# Reshaping an antibody interface with the sulfurtransferase TusA

The starting design was an antibody Fv directed at the sulfurtransferase TusA from Pseudomonadota. All structures and binding effects described here were computed, not measured.

Target sequence: MGAGLPYIRAMDGDHILDARGLRCPLPVLRARKALLALPPGAVLHVLADDPVAVVDLPHFCAEAGHDLLEQADQDRAQRYIIRRGPKAR

Starting design: VH: EVQLVQSGAEVKKPGSSVKVSCKASGGSSSGNDLSWVRQAPGQGLEWMGAILPVDGDTNYAQKFQGRVTITADESTSTAYMELSSLRSEDTAVYYCAREGDDGVFLQYWGQGTLVTVSS VL: NFMLTQPHSVSESPGKTVTISCTRSSGSIRRKLVQWYQQRPGSAPTTVIYESDERPSGVPDRFSGSIDSSSNSASLTISGLKTEDEADYYCQSFGYNFDSLVFGGGTKLTVL

Computed backbone of the complex, before any changes:
Amino acid sequence: MGAGLPYIRAMDGDHILDARGLRCPLPVLRARKALLALPPGAVLHVLADDPVAVVDLPHFCAEAGHDLLEQADQDRAQRYIIRRGPKAR
Amino acid sequence: EVQLVQSGAEVKKPGSSVKVSCKASGGSSSGNDLSWVRQAPGQGLEWMGAILPVDGDTNYAQKFQGRVTITADESTSTAYMELSSLRSEDTAVYYCAREGDDGVFLQYWGQGTLVTVSS
Amino acid sequence: NFMLTQPHSVSESPGKTVTISCTRSSGSIRRKLVQWYQQRPGSAPTTVIYESDERPSGVPDRFSGSIDSSSNSASLTISGLKTEDEADYYCQSFGYNFDSLVFGGGTKLTVL
Repeated sequence: MGAGLPYIRAMDGDHILDARGLRCPLPVLRARKALLALPPGAVLHVLADDPVAVVDLPHFCAEAGHDLLEQADQDRAQRYIIRRGPKAR
Repeated sequence: EVQLVQSGAEVKKPGSSVKVSCKASGGSSSGNDLSWVRQAPGQGLEWMGAILPVDGDTNYAQKFQGRVTITADESTSTAYMELSSLRSEDTAVYYCAREGDDGVFLQYWGQGTLVTVSS
Repeated sequence: NFMLTQPHSVSESPGKTVTISCTRSSGSIRRKLVQWYQQRPGSAPTTVIYESDERPSGVPDRFSGSIDSSSNSASLTISGLKTEDEADYYCQSFGYNFDSLVFGGGTKLTVL
């Protein structure tokens, strides 16, 4: 039951954050938290089903300096592939 | 500038509970995690858990699971850490610490609260 | 979970360079960022390195951080040692997901 909780399961590949069921502002805050732990160039996958996340996550990436590599439909949600940007400037 | 001010020192008996407060001032967002970290006399830093104040989401170190409760009251900008079933080895300075907005992790620390557990 | 192992103590003379290691017991050190904290007696810790190798404003550039993937460790290097650098130093990193923080055991730096 706990395998789908919103935390990152990072073994050898990309990091995953399951933010489905969360509503504004939580998907962005959880993505921000995850990315603060990751080095530049690391990749985070975010699953979110809040309709507002379609606007909020791209906006967050632009303001924080992360690259939004992909945004696509997946299982009645959207998947966002985010590359951790270079260090803050 | 963000400041974290904690409640005063406490002396407790074994088996009781303690609740330490941490009040934030200076405009930091409730969207930043707040952690509790303790340090026994002559020992290192030990993370106890954290809360995201805006939604009350908590996570606890496995060692403290079942004994620690972290809460936040957004209306007063105050977080609380309660540790139950106190033992003498729980004697420590308890710190709250918060993420900075500029990416400096655990940038702001409270002054620390000494909790002494003795018979 | 995992541990971060630091030497218990290190010492060096003023003007010299010291390196404090922080070895991660499981999972790759490079997959998560490392912070370093300085703590003087009677005071709360302060951050001297964040994001593995960045200095907060006000921290002298003689403090530097690095990662060595081959030894699975982080290092804090302090060059041009001064007597005021005498303190306890802690490394800190993150678990496999973001549900825990882990501190190293701490290193007492003595400046002779």

Numbering is sequential along each chain. HC and LC mark the antibody's heavy and light chains, and residues with neither label are the target's.

The HC initially lay against a basic target helix, with salt bridges from HC Asp55 and HC Asp57 to Arg30, HC Glu99 to Arg32, and HC Asp33 to Lys33. The LC covered nonpolar Ala34, Ala37, Leu38 and Pro39, while its acidic CDR-L2 loop met Arg84 and Lys87. Each step modified the reference, the best design up to that point.

## 1. HC L52K/LC Y96G

As a result of HC L52K/LC Y96G, much predicted affinity was lost. HC Leu52 had grazed Leu29 and Arg30, and LC Tyr96 had made no lasting contact. The variant could not be placed reliably. Lysine may have repelled Arg30, or glycine loosened CDR-L3.

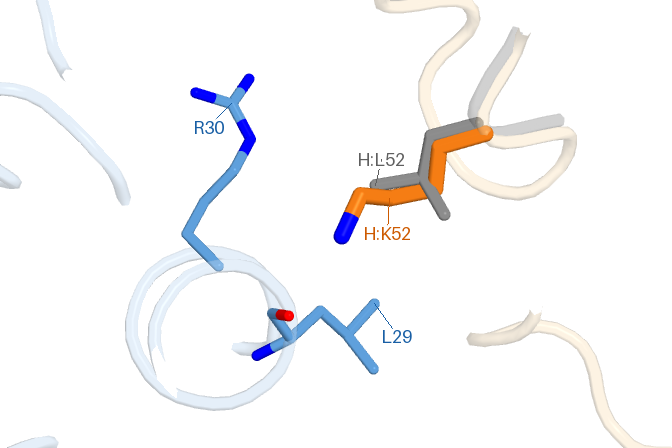
HC L52K overlaid on the earlier pose, with the old side chain gray, the new one orange, and target Leu29 and Arg30 blue. Throughout, dashed lines are the polar contacts of just the one model drawn; the discussion ignores those that don't recur across predictions.

## 2. HC E99F

The model said HC E99F greatly weakened the interface. Phenylalanine could not reproduce the salt bridge from HC Glu99 to Arg32, and no dependable binding arrangement emerged. This basic surface probably needed the negative charge.

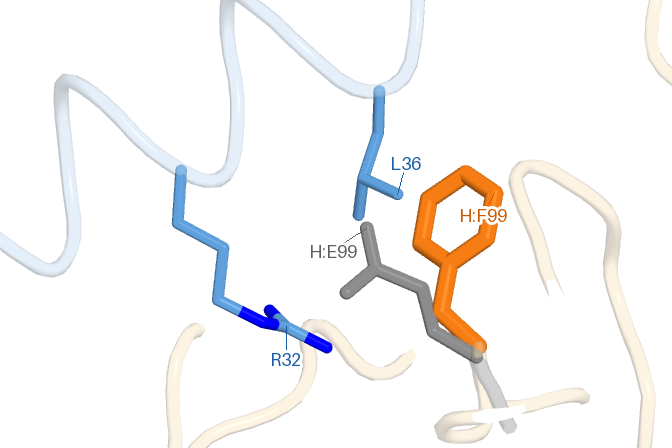
HC E99F overlaid on the earlier pose, with target Arg32 and Leu36.

## 3. LC N97M/F98V

Grafting LC N97M/F98V onto the reference sharply loosened its predicted grip. LC Phe98 had rested on Ala34, whereas LC Asn97 had lacked a steady partner. Losing the ring was a plausible cause, but the variant's placement was too uncertain to tell.

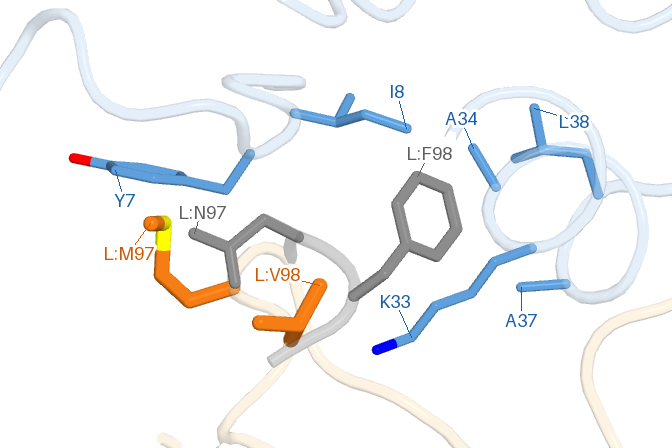
LC N97M/F98V overlaid on the earlier pose, with target Lys33, Ala34, Ala37 and Leu38.

## 4. LC L33P

As a variant of the reference, LC L33P was a weaker predicted binder. LC Leu33 had covered Ala37, Leu38 and Pro39 and shared a backbone hydrogen bond with Ala37. Proline kept only the Ala37 packing, and its lack of an amide hydrogen may explain the broken bond. New HC Val104 contacts with Leu36 and Ala37 did not compensate.

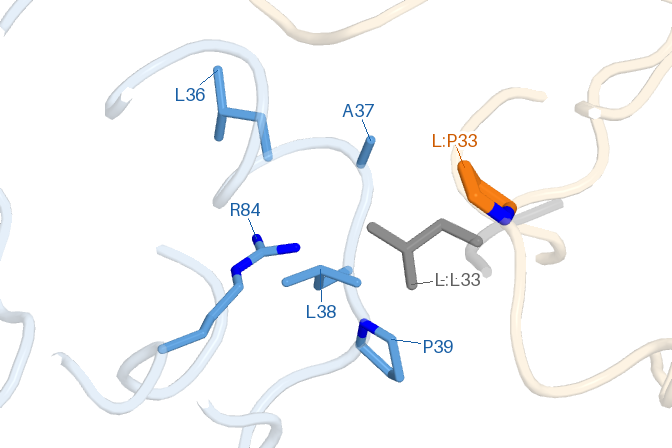
LC L33P with target Ala37, Leu38 and Pro39.

## 5. LC L33V

Given LC L33V, the variant was expected to surpass the reference in binding, and it became the new reference. Valine preserved leucine's hydrogen bond and packing partners. Meanwhile HC Phe105 gained packing against Leu36, and LC Arg31 against Gly13 and His15, suggesting that the shorter side chain let its neighbours settle closer.

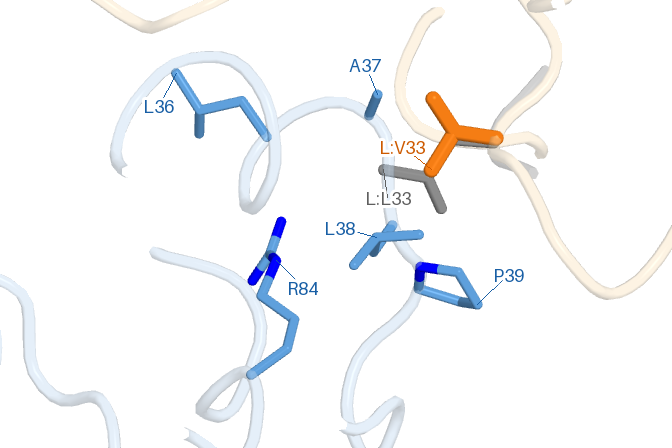
LC L33V with target Ala37, Leu38 and Pro39.

## 6. HC D33E/LC R30Y

With HC D33E/LC R30Y, predicted affinity was lost. HC Glu33 retained the Lys33 salt bridge, and LC Tyr30 brushed Pro39 as arginine had. Apart from LC Arg31 coming off His15, the contacts offered little explanation.

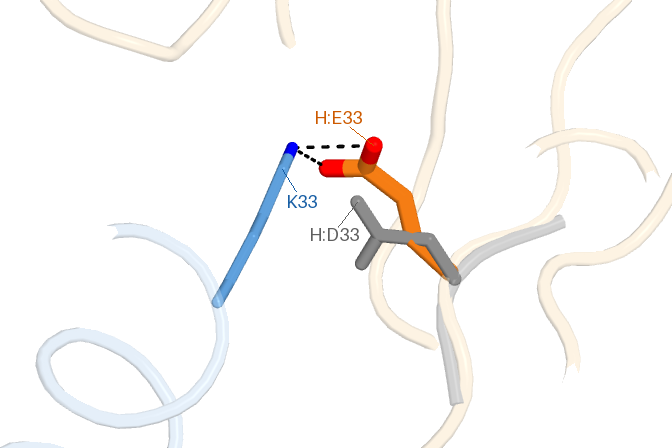
HC D33E with target Lys33.

## 7. LC V33S/F98Y

According to the model, LC V33S/F98Y weakened the interface. LC Ser33 kept the backbone bond but none of valine's packing. LC Phe98 had by now reached His15, Ile16, Ala34, Leu38 and Leu44, whereas tyrosine met only Leu17 and Ala34. Both replacements added polarity against a largely nonpolar surface, so either could have been responsible.

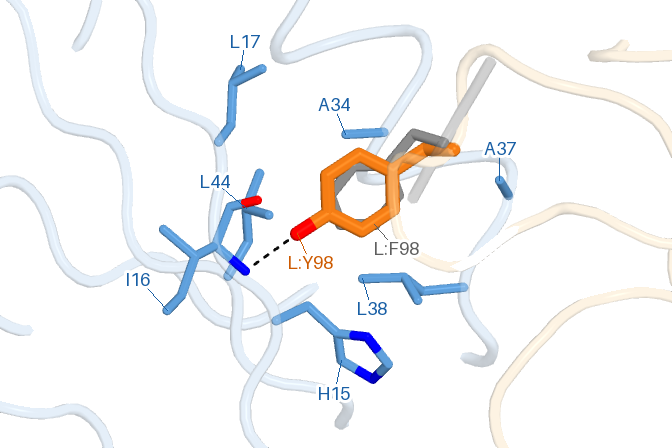
LC F98Y with target His15, Leu17, Ala34, Leu38 and Leu44.

## 8. HC F105W/LC K32Y

Adding HC F105W/LC K32Y improved the reference's modelled grip, and both were carried forward. The larger HC Trp105 kept Leu36 and Ala37 and also reached Lys33. LC Tyr32 lay against His15 and Leu38, as lysine had. Broader aromatic surfaces may have outweighed some packing lost by LC Arg31 and LC Phe98, though neither replacement was tested alone.

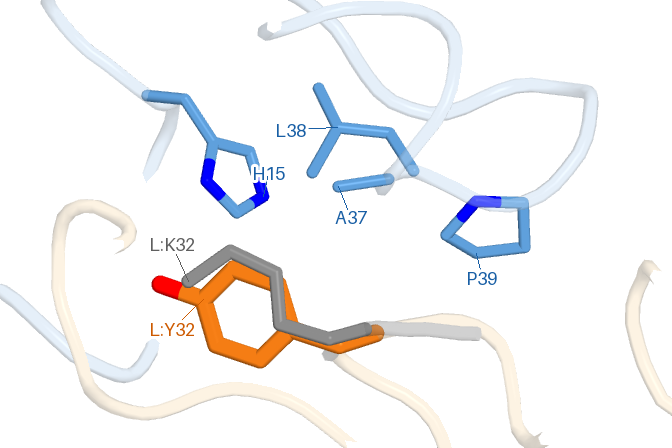
LC K32Y with target His15 and Leu38.

## 9. LC R30K/E54R

The LC R30K/E54R variant was predicted to be about as effective a binder as the reference, which was retained. LC Lys30 still only skimmed Pro39. LC Arg54 exchanged glutamate's packing against Lys87 for a hydrogen bond to the Pro86 backbone, apparently an even trade.

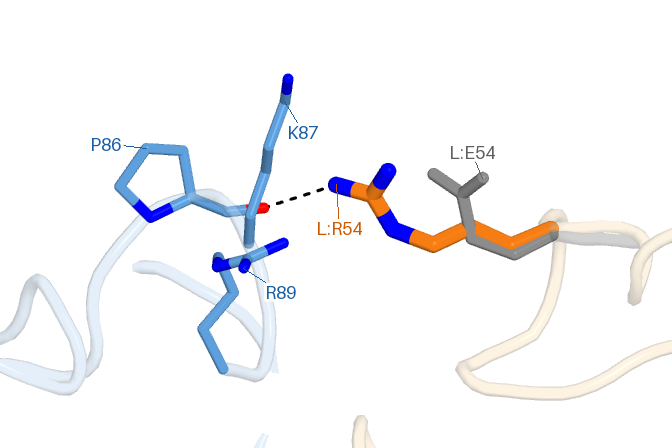
LC E54R with target Pro86, Lys87 and Arg89.

## 10. HC G103H/LC N97F

Given HC G103H/LC N97F, binding was expected to fall far short of the reference. Where glycine had hardly reached Leu36, HC His103 pressed against Leu36 and Ala88 and hydrogen-bonded to the Ala88 backbone. LC Phe97 lost asparagine's faint contact with Ile16. These contacts did not explain the drop, although CDR-H3 may have needed glycine's flexibility.

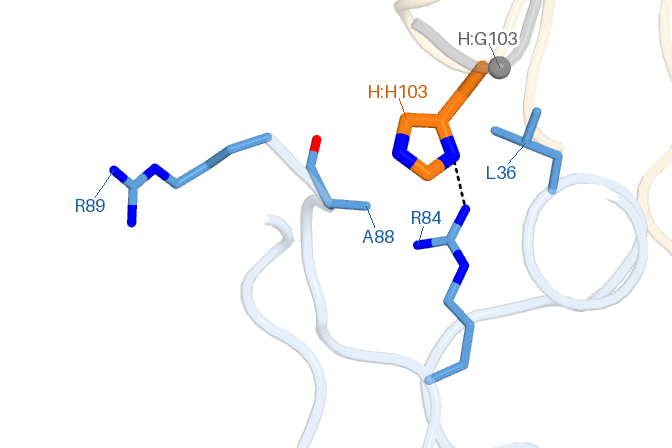
HC G103H with target Leu36 and Ala88.

## 11. HC D33W/LC Y96E

As a result of HC D33W/LC Y96E, computed affinity fell steeply. HC Trp33 still leaned on Lys33 but could not form aspartate's salt bridge. LC Glu96 gave up the packing and hydrogen bond that tyrosine had by then made with Met11. Either loss could have mattered.

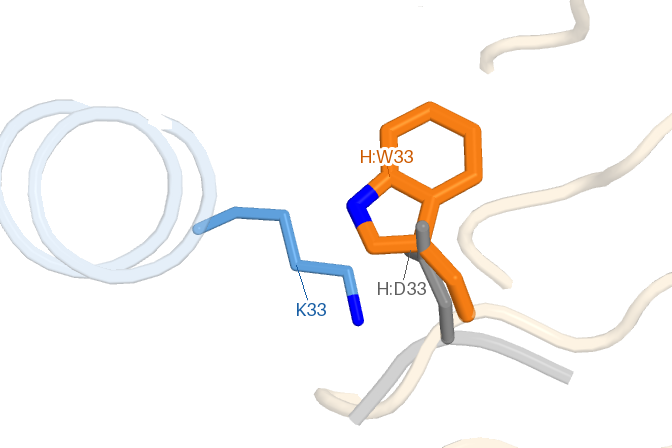
HC D33W with target Lys33.

## 12. HC D33W/LC R31Q

The model said HC D33W/LC R31Q severely weakened the interface. The Lys33 salt bridge vanished again, and HC Asn32 lost its hydrogen bond to Arg32. LC Arg31 had hydrogen-bonded to the backbones of Met11 and Gly13, while glutamine, shorter and neutral, made only glancing contacts. Arginine's reach probably suited that region better.

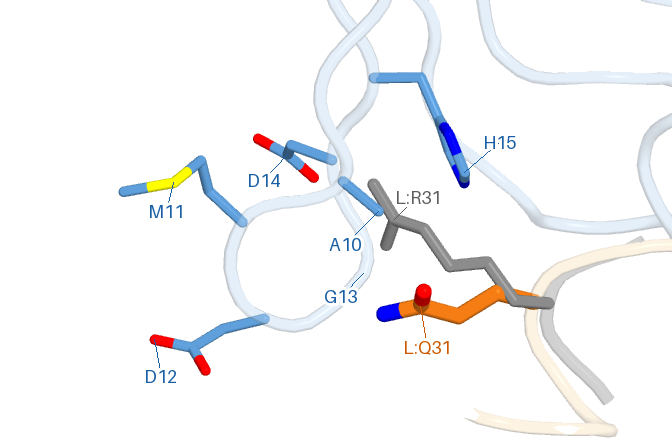
LC R31Q with target Met11, Gly13 and His15.

## 13. HC G31V/LC Y32D

Grafting HC G31V/LC Y32D onto the reference loosened its predicted grip. HC Val31 found Leu29, but the hydrogen bonds to Arg32 from the HC Gly31 backbone and HC Asn32 disappeared. LC Asp32 hydrogen-bonded to His15, perhaps a poor substitute for a ring spanning His15 and Leu38.

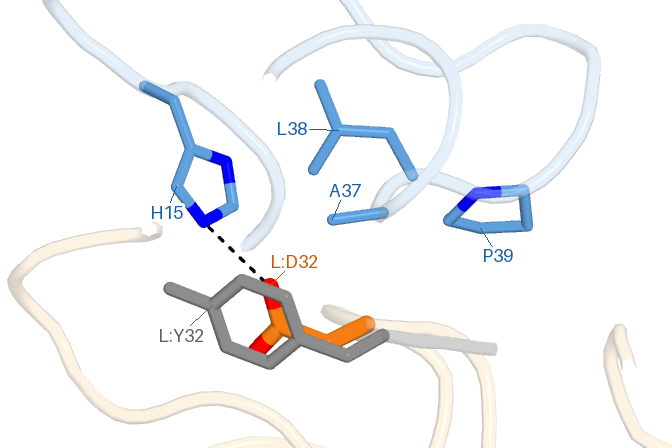
LC Y32D with target His15 and Leu38.

## 14. HC D33Y/LC R31L

As a variant of the reference, HC D33Y/LC R31L was a far weaker predicted binder. HC Tyr33 touched Lys33 without pairing its charge, and LC Leu31 could not supply arginine's hydrogen bonds. HC Gly31 and HC Asn32 gained hydrogen bonds to Lys33, but HC Glu99 lost its Arg32 bridge. As in step 12, removing charged anchors appeared costly.

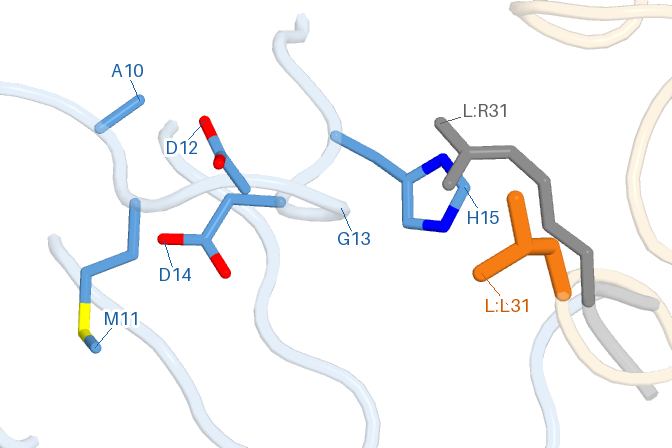
LC R31L with target Met11, Gly13 and His15.

## 15. HC D55W/D102I

Given HC D55W/D102I, the variant was expected to bind better than the reference, and took its place. HC Trp55 surrendered the Arg30 salt bridge but extended its packing from Leu26 to Pro25 and Leu29. HC Ile102, like the aspartate before it, scarcely met the target, while HC Glu99 switched its bridge from Arg32 to Lys33. Covering the nonpolar patch was a plausible benefit, but the two replacements were never separated.

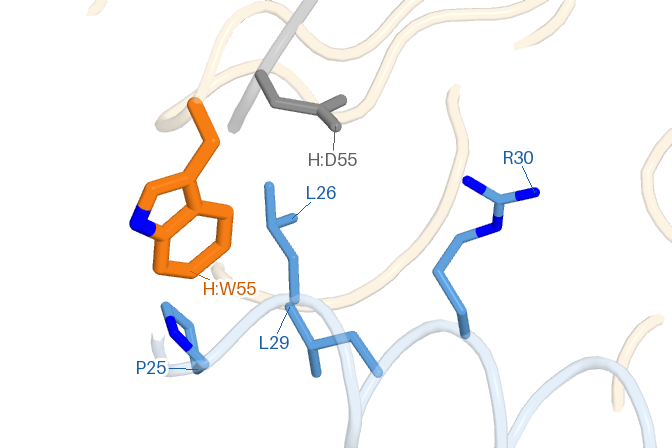
HC D55W with target Pro25, Leu26, Leu29 and Arg30.

## 16. HC G100D/LC Y32N

With HC G100D/LC Y32N, modelled affinity was lost. LC Asn32 abandoned tyrosine's hold on His15 and Leu38, and HC Asp100 grazed Lys33 where glycine had grazed Arg32. The antibody also sat differently on the target, making any local explanation tentative.

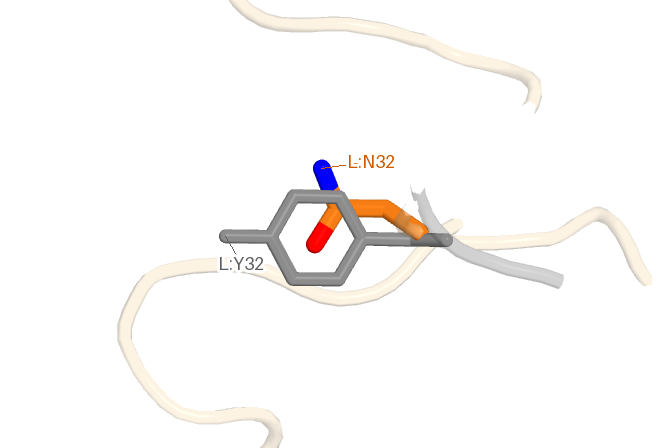
LC Y32N with the old binder overlaid on the new pose and no target residue near enough to draw.

## 17. LC E51R/F94Y

In the model, LC E51R/F94Y greatly weakened the interface. LC Glu51 had paired with Arg84, so arginine there brought two positive charges together. LC Asp53 and LC Glu54 also lost their Lys87 bridges. Because LC Tyr94 kept phenylalanine's Ala37 contact, repulsion seemed the likelier cause.

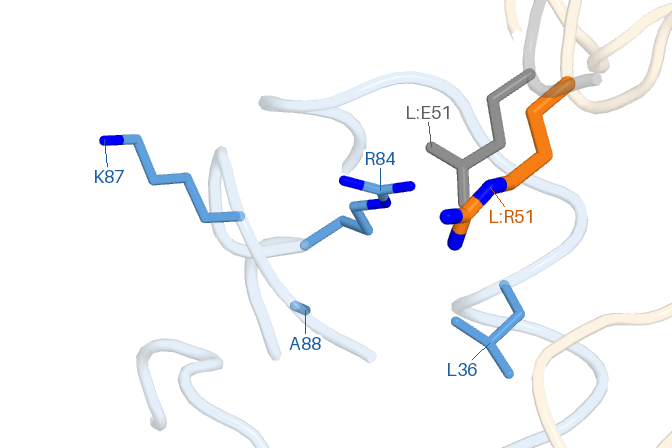
LC E51R with target Arg84 and Lys87.

## 18. HC D101I

Grafting HC D101I onto the reference left its predicted grip about unchanged, and the replacement was not kept. Both residues hydrogen-bonded to Arg32 through their own backbone, which probably made the side chain unimportant.

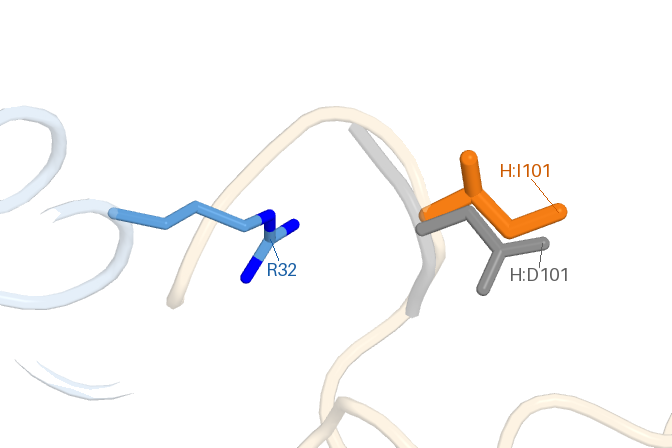
HC D101I with target Arg32.

## The final design

The best design came from step 15 and carried HC D55W/D102I/F105W and LC K32Y/L33V. It was predicted to bind far better than the start, with a confidently modelled interface.

Final sequence: VH: EVQLVQSGAEVKKPGSSVKVSCKASGGSSSGNDLSWVRQAPGQGLEWMGAILPVWGDTNYAQKFQGRVTITADESTSTAYMELSSLRSEDTAVYYCAREGDIGVWLQYWGQGTLVTVSS VL: NFMLTQPHSVSESPGKTVTISCTRSSGSIRRYVVQWYQQRPGSAPTTVIYESDERPSGVPDRFSGSIDSSSNSASLTISGLKTEDEADYYCQSFGYNFDSLVFGGGTKLTVL

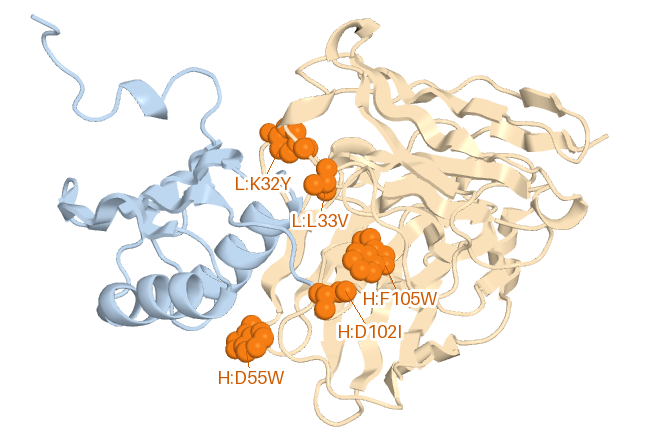
The final complex, with the target pale blue, the binder pale orange and side chains differing from the start as orange spheres.

## What this target wants from a binder

The predictions favored acidic side chains opposite the target's positive charges: HC Asp33 and HC Glu99 at Lys33, HC Asp57 and LC Asp99 at Arg30, LC Glu51 at Arg84, and LC Asp53 at Lys87.

On nonpolar surfaces they favored a compact hydrophobic residue, LC Val33, with its backbone bonded to Ala37. They also favored designs with aromatic rings: HC Trp55 over Pro25, Leu26 and Leu29, LC Tyr32 and LC Phe98 against His15 and Leu38, and tryptophan at HC position 105. The long LC Arg31 appeared to suit the region around Gly13 and His15.

The changes to avoid, by these predictions, were aromatics at HC positions 33 and 99, positive charge facing Arg84, proline or serine at LC position 33, and small polar residues at LC position 32. Variants that replaced LC Arg31 or LC Phe98 also fared worse. Of these preferences, only those at HC position 99 and LC position 33 had support from single replacements, so the others remain less certain.